The target was a SpoU-family rRNA methylase from Methanococcaceae, or possibly one domain of that enzyme. The binding site spanned a strand, a neighbouring helix and nearby loops, with a hydrophobic patch bordered by acidic side chains.

Target sequence: MFIALHNTFSSKQLEEFTKTVFGMGIDSVIFTRATGSAAQNGVPIAQKLAIKLNKNLMFLEDIDDAVEILNPERVILVADRGIASEKIDFKSIGKRDLIIFSGNSSGFSKKELEKGNGMHILENNIGAIGEVAIFLYKMNE

The starting design was an 87-residue minibinder: MRKIIKVLMYIIDEDKEVTATEDVTEEFSPDDEDLREIGVEVARRAPDVPPGDVVAVYIHYDDGSKVTVRVKNEDGEFVIESESELN

Computed backbone of the complex, before any changes:
């Protein structure tokens, strides 16, 4: 399965997402539409960590680029329950699924939600770092 | 017409994750036009691509368009699986 963070502008969020995903035993992380301080300051930090750990990073312009490169069986967009009424089924997650977390409190646009399946993990939004940590923890149970 | 400004290579184990990334831009001319030949050539130069893995070649143009060429190692032969364009 492939793990992505979409639309972060925070260098701290980009770094902590990378550390969390790598620390949970995943060997690659995808970032789509990383901008501002995330792109300028976060990317160099994450790249140094990836080199040290012999792991991989992808920095792509948008979700469509990730889909074309990875050719996933499903695209799952992790969103708030109010936007995505379907709860994620951890047992249904396959090896060829792309799981995208939102790096922006605005979440995914309507157009972006049409590109995949919106699902929620928790009743309340706790942010992308907490959500990816819980997701990967549940996947390893 | 449009000119190549970046060529990126990804090696993908589709059942697991991305296993390699490399910028190979300097290996190609901005004027190269044969996208399928670019895809196959990148795959041939990539060391130790396991059978069943994909070499995804991500090409950026100066007009903002992007092309992805996916090349699969089918039993030691590199076969173009797909070619797609984004604008």

The binder laid Y10, I12 and V18 across the target's hydrophobic F2, M58, I69 and L70, while its later strands faced the helix carrying the target's D64, D65 and E68. Every structure and outcome here was computed, and none was measured. Each round modified the best design so far, called the baseline.

Round 1 combined E17->L and E81->D. The binder's E17 had hydrogen-bonded to the target's S28 and the backbone of D27, despite sharing D27's charge, while E81 had no lasting contact. The pair came out behind in the prediction, and the binder could not be placed reliably. Leucine cannot make those side-chain hydrogen bonds, a plausible cause, though the changes were not separated.

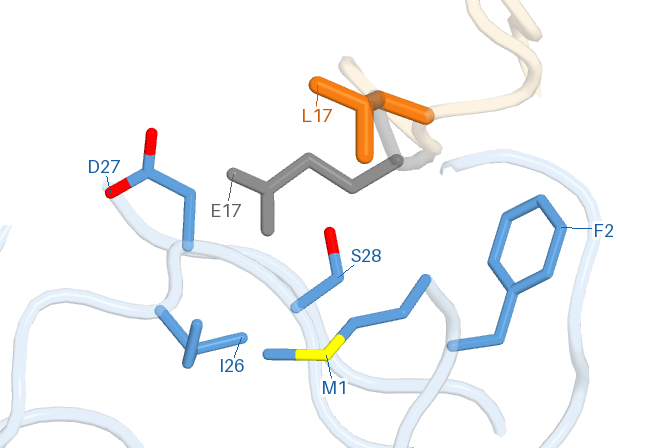
E17->L near the target's D27 and S28, with the old side chain gray, the new one orange and target residues blue. These views use one predicted model apiece and draw its polar contacts as dashes; the text goes by what most predictions agree on, which may be fewer bonds.

Round 2 tried Y58->Q. This binder tyrosine had rested against the target's L60, D65 and I69 and hydrogen-bonded to D65. Predicted affinity increased sharply, and the variant became the baseline. Glutamine kept the bond to D65, while the binder's Y10 now reached the target's L60, its A56 met I69, and its V18 gained a backbone hydrogen bond to S28. Removing the bulky ring probably let the surrounding residues settle closer.

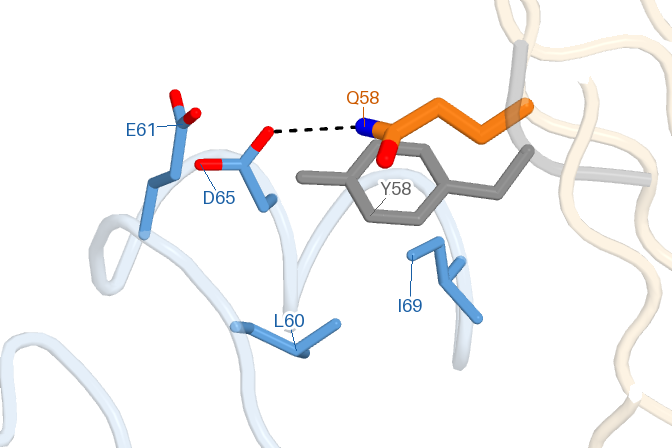
Y58->Q among the target's L60, E61, D65 and I69.

In round 3, Y10->F removed the hydroxyl from a binder ring lying against the target's M58, L60 and I69. The prediction was essentially level, so the baseline stayed. Phenylalanine touched the same residues, suggesting that the ring did the work and the hydroxyl added little.

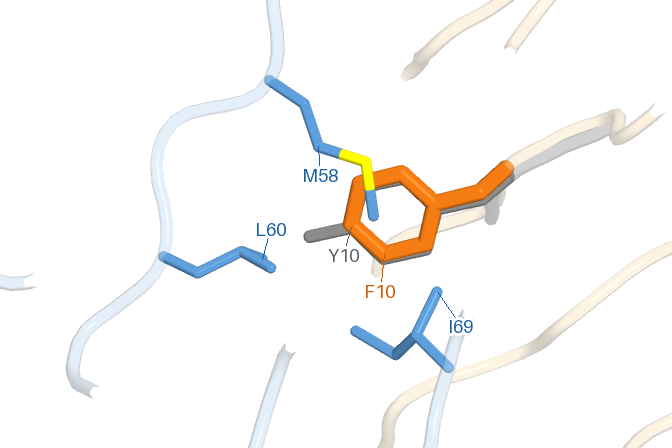
Y10->F against the target's M58, L60 and I69.

Round 4 paired T19->L with A20->N, at binder positions that only grazed the target's N56. The variant was inferior by the score. Both replacements still just brushed N56, and the binder's E17 even gained contacts with the target's D27 and S28, so the contacts did not explain the loss.

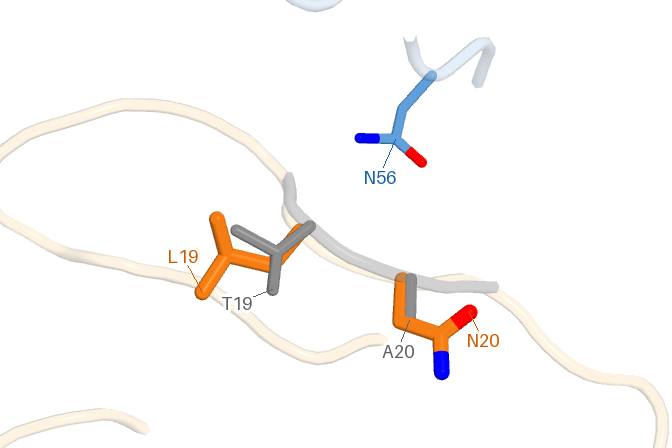
T19->L and A20->N beside the target's N56.

Round 5 brought I12->L and A56->K. The binder's I12 had nestled against the target's F2, I69 and L70, and its A56 against I69. Predicted affinity fell steeply, and no dependable binding arrangement emerged. A long, charged lysine might fit poorly beside I69, and leucine's different branching might disturb the packing, but either could have been responsible.

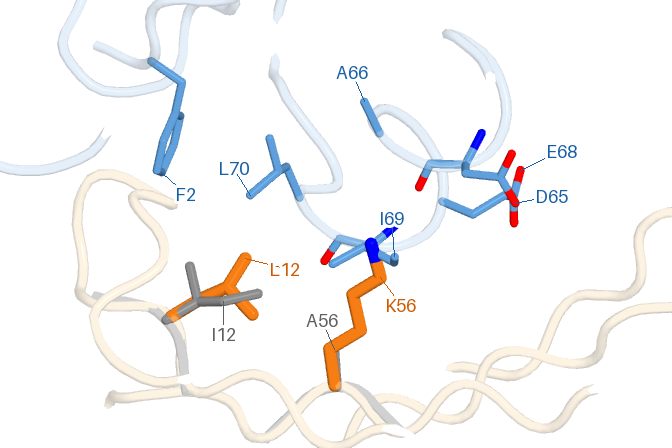
I12->L and A56->K laid onto the earlier pose, near the target's F2, I69 and L70.

Round 6 made the change Y10->K, at the binder ring covering the target's M58, L60 and I69. It came out far behind in the prediction, with the binder's placement uncertain. Since phenylalanine had been tolerated, the likely trouble was trading a broad hydrophobic surface for a charge on a greasy patch.

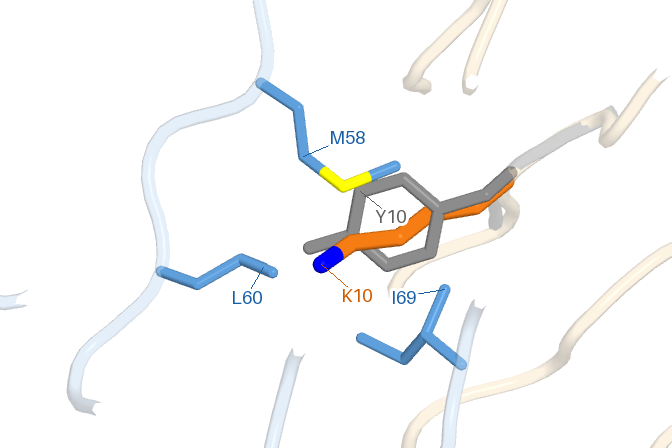
Y10->K laid onto the earlier pose, by the target's M58, L60 and I69.

Round 7 tested T68->A, shortening a binder threonine that leaned on the target's E68 and I69. By the score it was greatly inferior, and the modelled complex was unreliable. Alanine may have left a gap against the helix, and it also favors a strand less than threonine does.

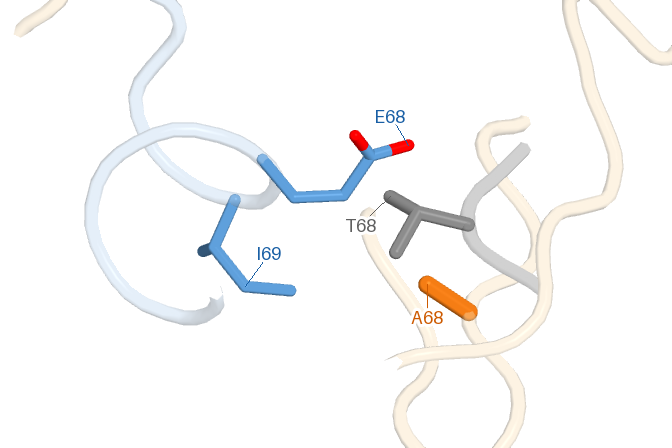
T68->A opposite the target's E68 and I69.

Round 8 swapped one positive residue for another with R70->K. The binder's arginine had hydrogen-bonded to the backbone of the target's I69 and lain against N71, with the like-charged R96 nearby. Predicted affinity decreased substantially. Lysine bonded to the backbone of the target's E68 instead, and several contacts elsewhere vanished, including the binder's I12 against F2 and its E14 salt bridge to R96. Arginine's reach and flat tip apparently held the binder in a way that charge alone could not.

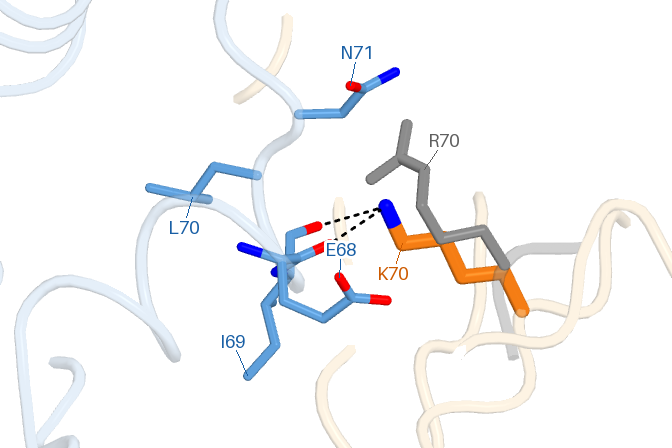
R70->K beside the target's E68, I69, L70 and N71.

Round 9 joined E17->K to K66->A. The binder's E17 had sat near the target's similarly charged D27, and its K66 had formed salt bridges with E61 and D65. The design fell far behind in the prediction and had no trustworthy pose. Alanine could not keep those salt bridges, and any attraction between the new lysine and D27 evidently did not rescue the pair, though the blame could not be divided.

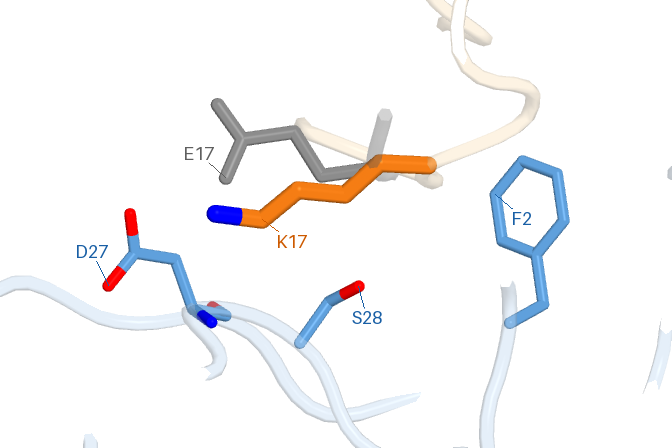
E17->K laid onto the earlier pose, near the target's F2, D27 and S28.

Round 10 introduced V18->Y. The binder's valine had touched the target's M58 while making backbone hydrogen bonds to S28 and N56. Predicted affinity decreased. Tyrosine simply rested on N56, with those bonds and the M58 contact gone, so the larger ring probably pushed the loop out of position.

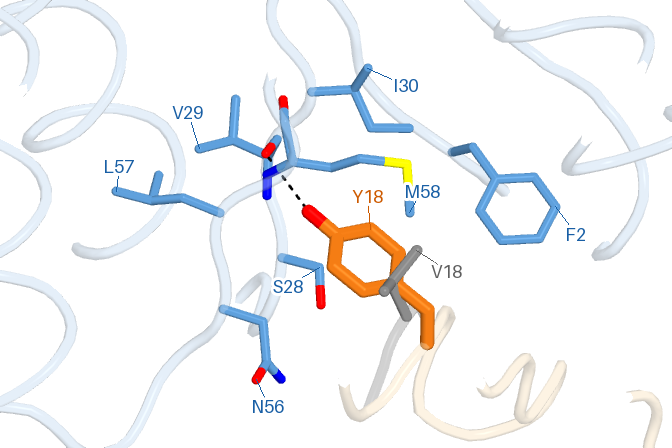
V18->Y near the target's S28, N56 and M58.

In round 11, Q58->S shortened the binder side chain that hydrogen-bonded to the target's D65. The result was much inferior by the score, with no convincing placement. Serine was probably too short to reach D65. Together with the tyrosine result, this suggested a need for reach without much bulk.

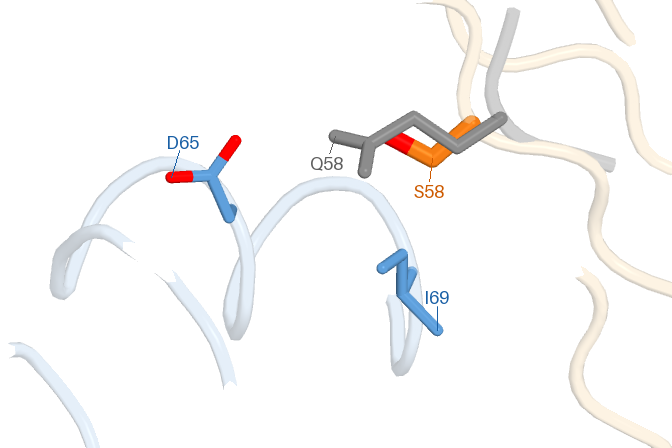
Q58->S facing the target's D65 and I69.

Round 12 combined K16->G and D48->N. The binder's K16 had only skimmed the target's M1, F2, D27 and K95, and D48 had no stable contact. The pair came out ahead in the prediction and became the baseline. Neither new residue made close contact, but the binder's D15 gained a backbone-to-backbone hydrogen bond with the target's M1, and its E17 bonded to the backbone of D27. The binder's E14 lost its salt bridge to the target's R96. Glycine's flexibility may have helped the loop settle, although a contribution from D48->N could not be excluded.

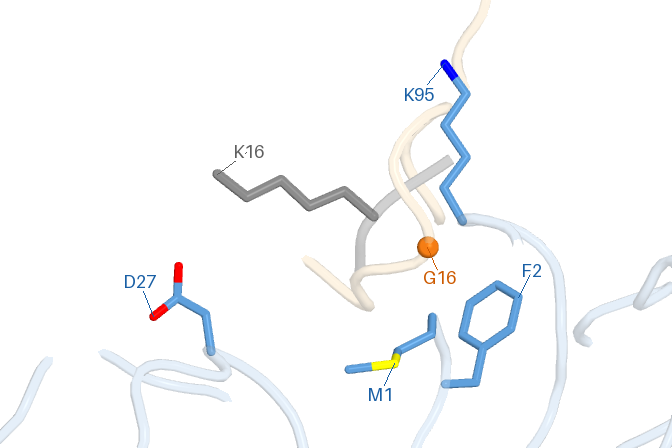
K16->G near the target's M1, F2, D27 and K95.

Round 13 tried A56->V, enlarging the binder alanine that touched the target's I69. Predicted affinity dropped a long way. Valine still met I69, but the binder's T68 lost that contact and its R70 came off the target's N71. The extra bulk seemed to prop the surfaces apart, which would also fit the earlier result involving lysine here.

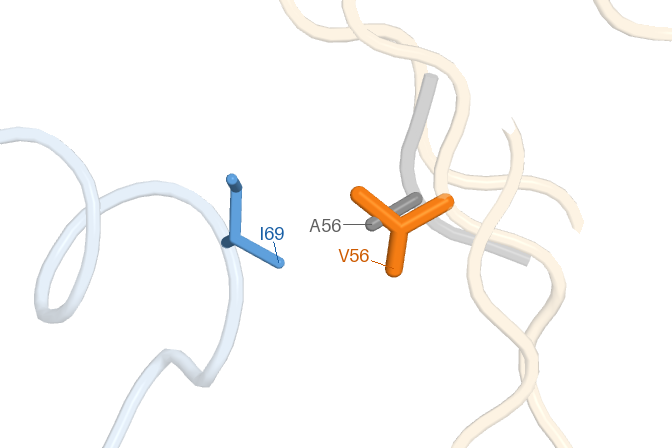
A56->V against the target's I69.

Round 14 put Y10->F together with K66->I. The binder's Y10 had covered the target's M58 and I69, and its K66 had paired with E61 and D65. This variant finished well behind in the prediction, its pose uncertain. Because Y10->F alone had been neutral on an earlier baseline, suspicion fell on replacing the lysine with a hydrophobic residue beside those acids.

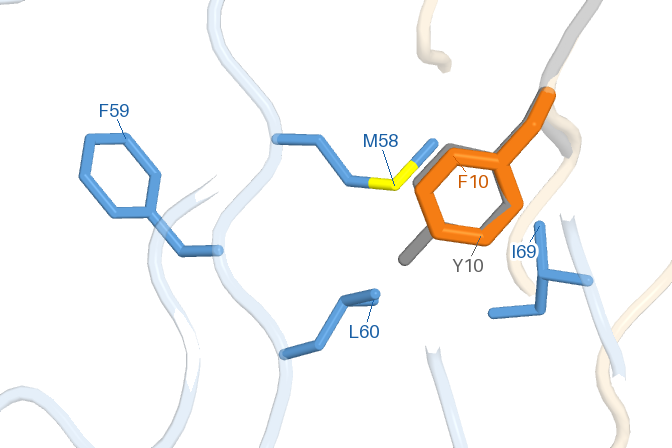
Y10->F laid onto the earlier pose, by the target's M58, L60 and I69.

Round 15 made T21->E and H60->L, at binder residues in faint contact with the target's L57 and E61, respectively. The score rated the pair far inferior. Glutamate still grazed L57, and leucine had no persistent contact. Such small differences at the interface did not account for so large a loss.

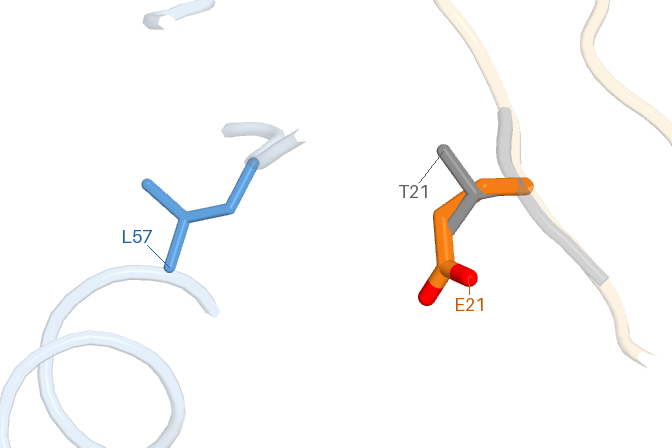
T21->E beside the target's L57.

Round 16 tested L86->V. The binder's leucine had stretched across the target's D64, D65 and E68. The change came out behind in the prediction. Valine touched only E68, so leucine's length probably mattered: even acidic residues offer carbon atoms for a hydrophobic side chain to lie against.

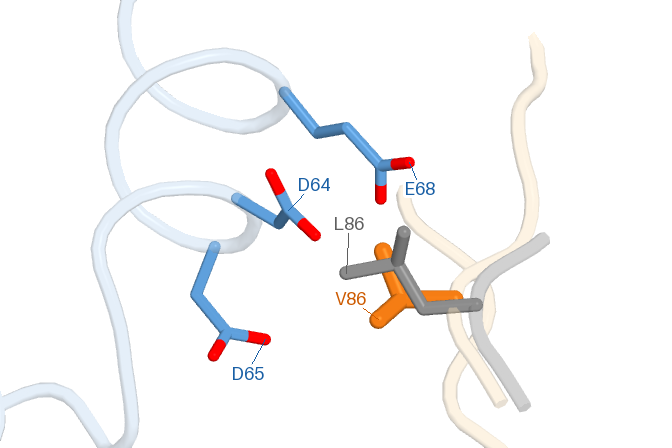
L86->V next to the target's D64, D65 and E68.

Round 17 bundled D15->S, A20->S and E81->A. The binder's D15 had a backbone hydrogen bond to the target's M1 and a salt bridge to K95, while A20 brushed N56 and E81 made no regular contact. Predicted affinity went down. The binder's S15 scarcely reached M1 or K95, and the other positions engaged the target no differently. Losing the aspartate's interactions was the likeliest explanation, though it was not tested alone.

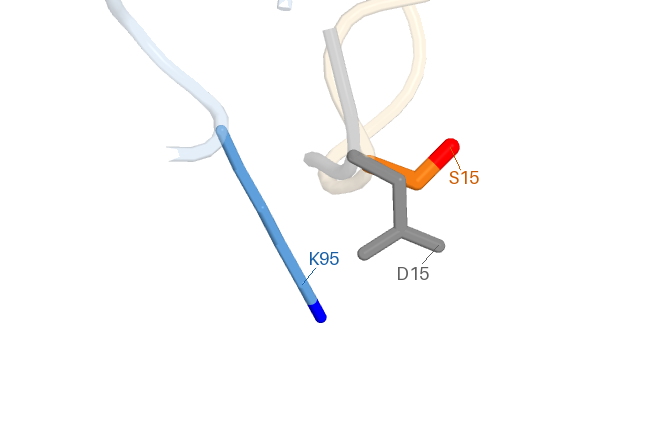
D15->S near the target's K95.

Round 18 applied L8->M, E27->Q and L35->A, in a strand, a loop and a helix of the binder. None of these residues had consistently touched the target. The trio was superior by the score and became the baseline. The replacements made no lasting target contacts either, so the gain had no direct explanation and could not be credited to any one change.

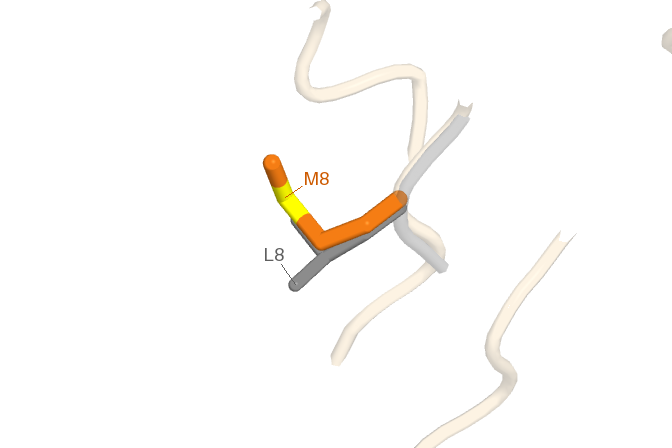
L8->M, with no target residue close enough to be drawn.

That design was the best overall, carrying Y58->Q, K16->G, D48->N, L8->M, E27->Q and L35->A. It came out far ahead of the start in the prediction, with a confidently modelled interface.

Final sequence: MRKIIKVMMYIIDEDGEVTATEDVTEQFSPDDEDAREIGVEVARRAPNVPPGDVVAVQIHYDDGSKVTVRVKNEDGEFVIESESELN

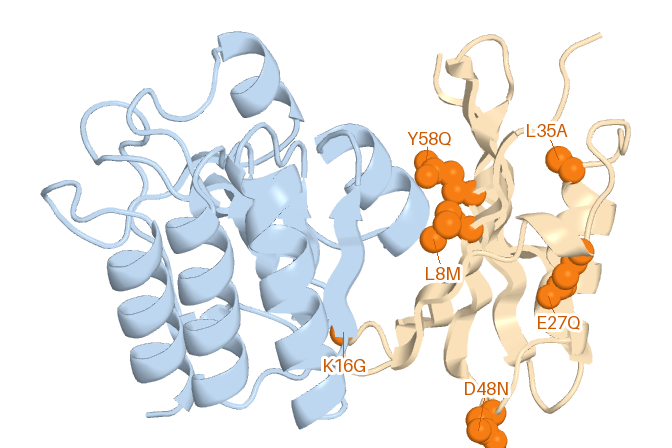
The final complex, with the target pale blue, the binder pale orange and side chains that differ from the start as orange spheres.

Against this target, the predictions favored a close fit around its M58 and I69. The binder did best with an aromatic ring at position 10, a small alanine at 56, threonine at 68 and arginine at 70. Its I12 also covered the hydrophobic patch, though it was never changed alone. Along the target's acidic helix, the preferred binder residues were glutamine at 58, reaching D65, and leucine at 86. Lysine at 66 appeared to matter for pairing with the target's E61 and D65, on evidence from combined changes.

In the binder's loop, the predictions favored a compact valine at 18 and, less certainly, aspartate at 15, glycine at 16 and glutamate at 17, an arrangement that hydrogen-bonded to the target's M1, D27, S28 and N56. They argued against putting charge on the hydrophobic patch, adding bulk at binder positions 18, 56 or 58, and trimming the side chains that just reached the target's helix.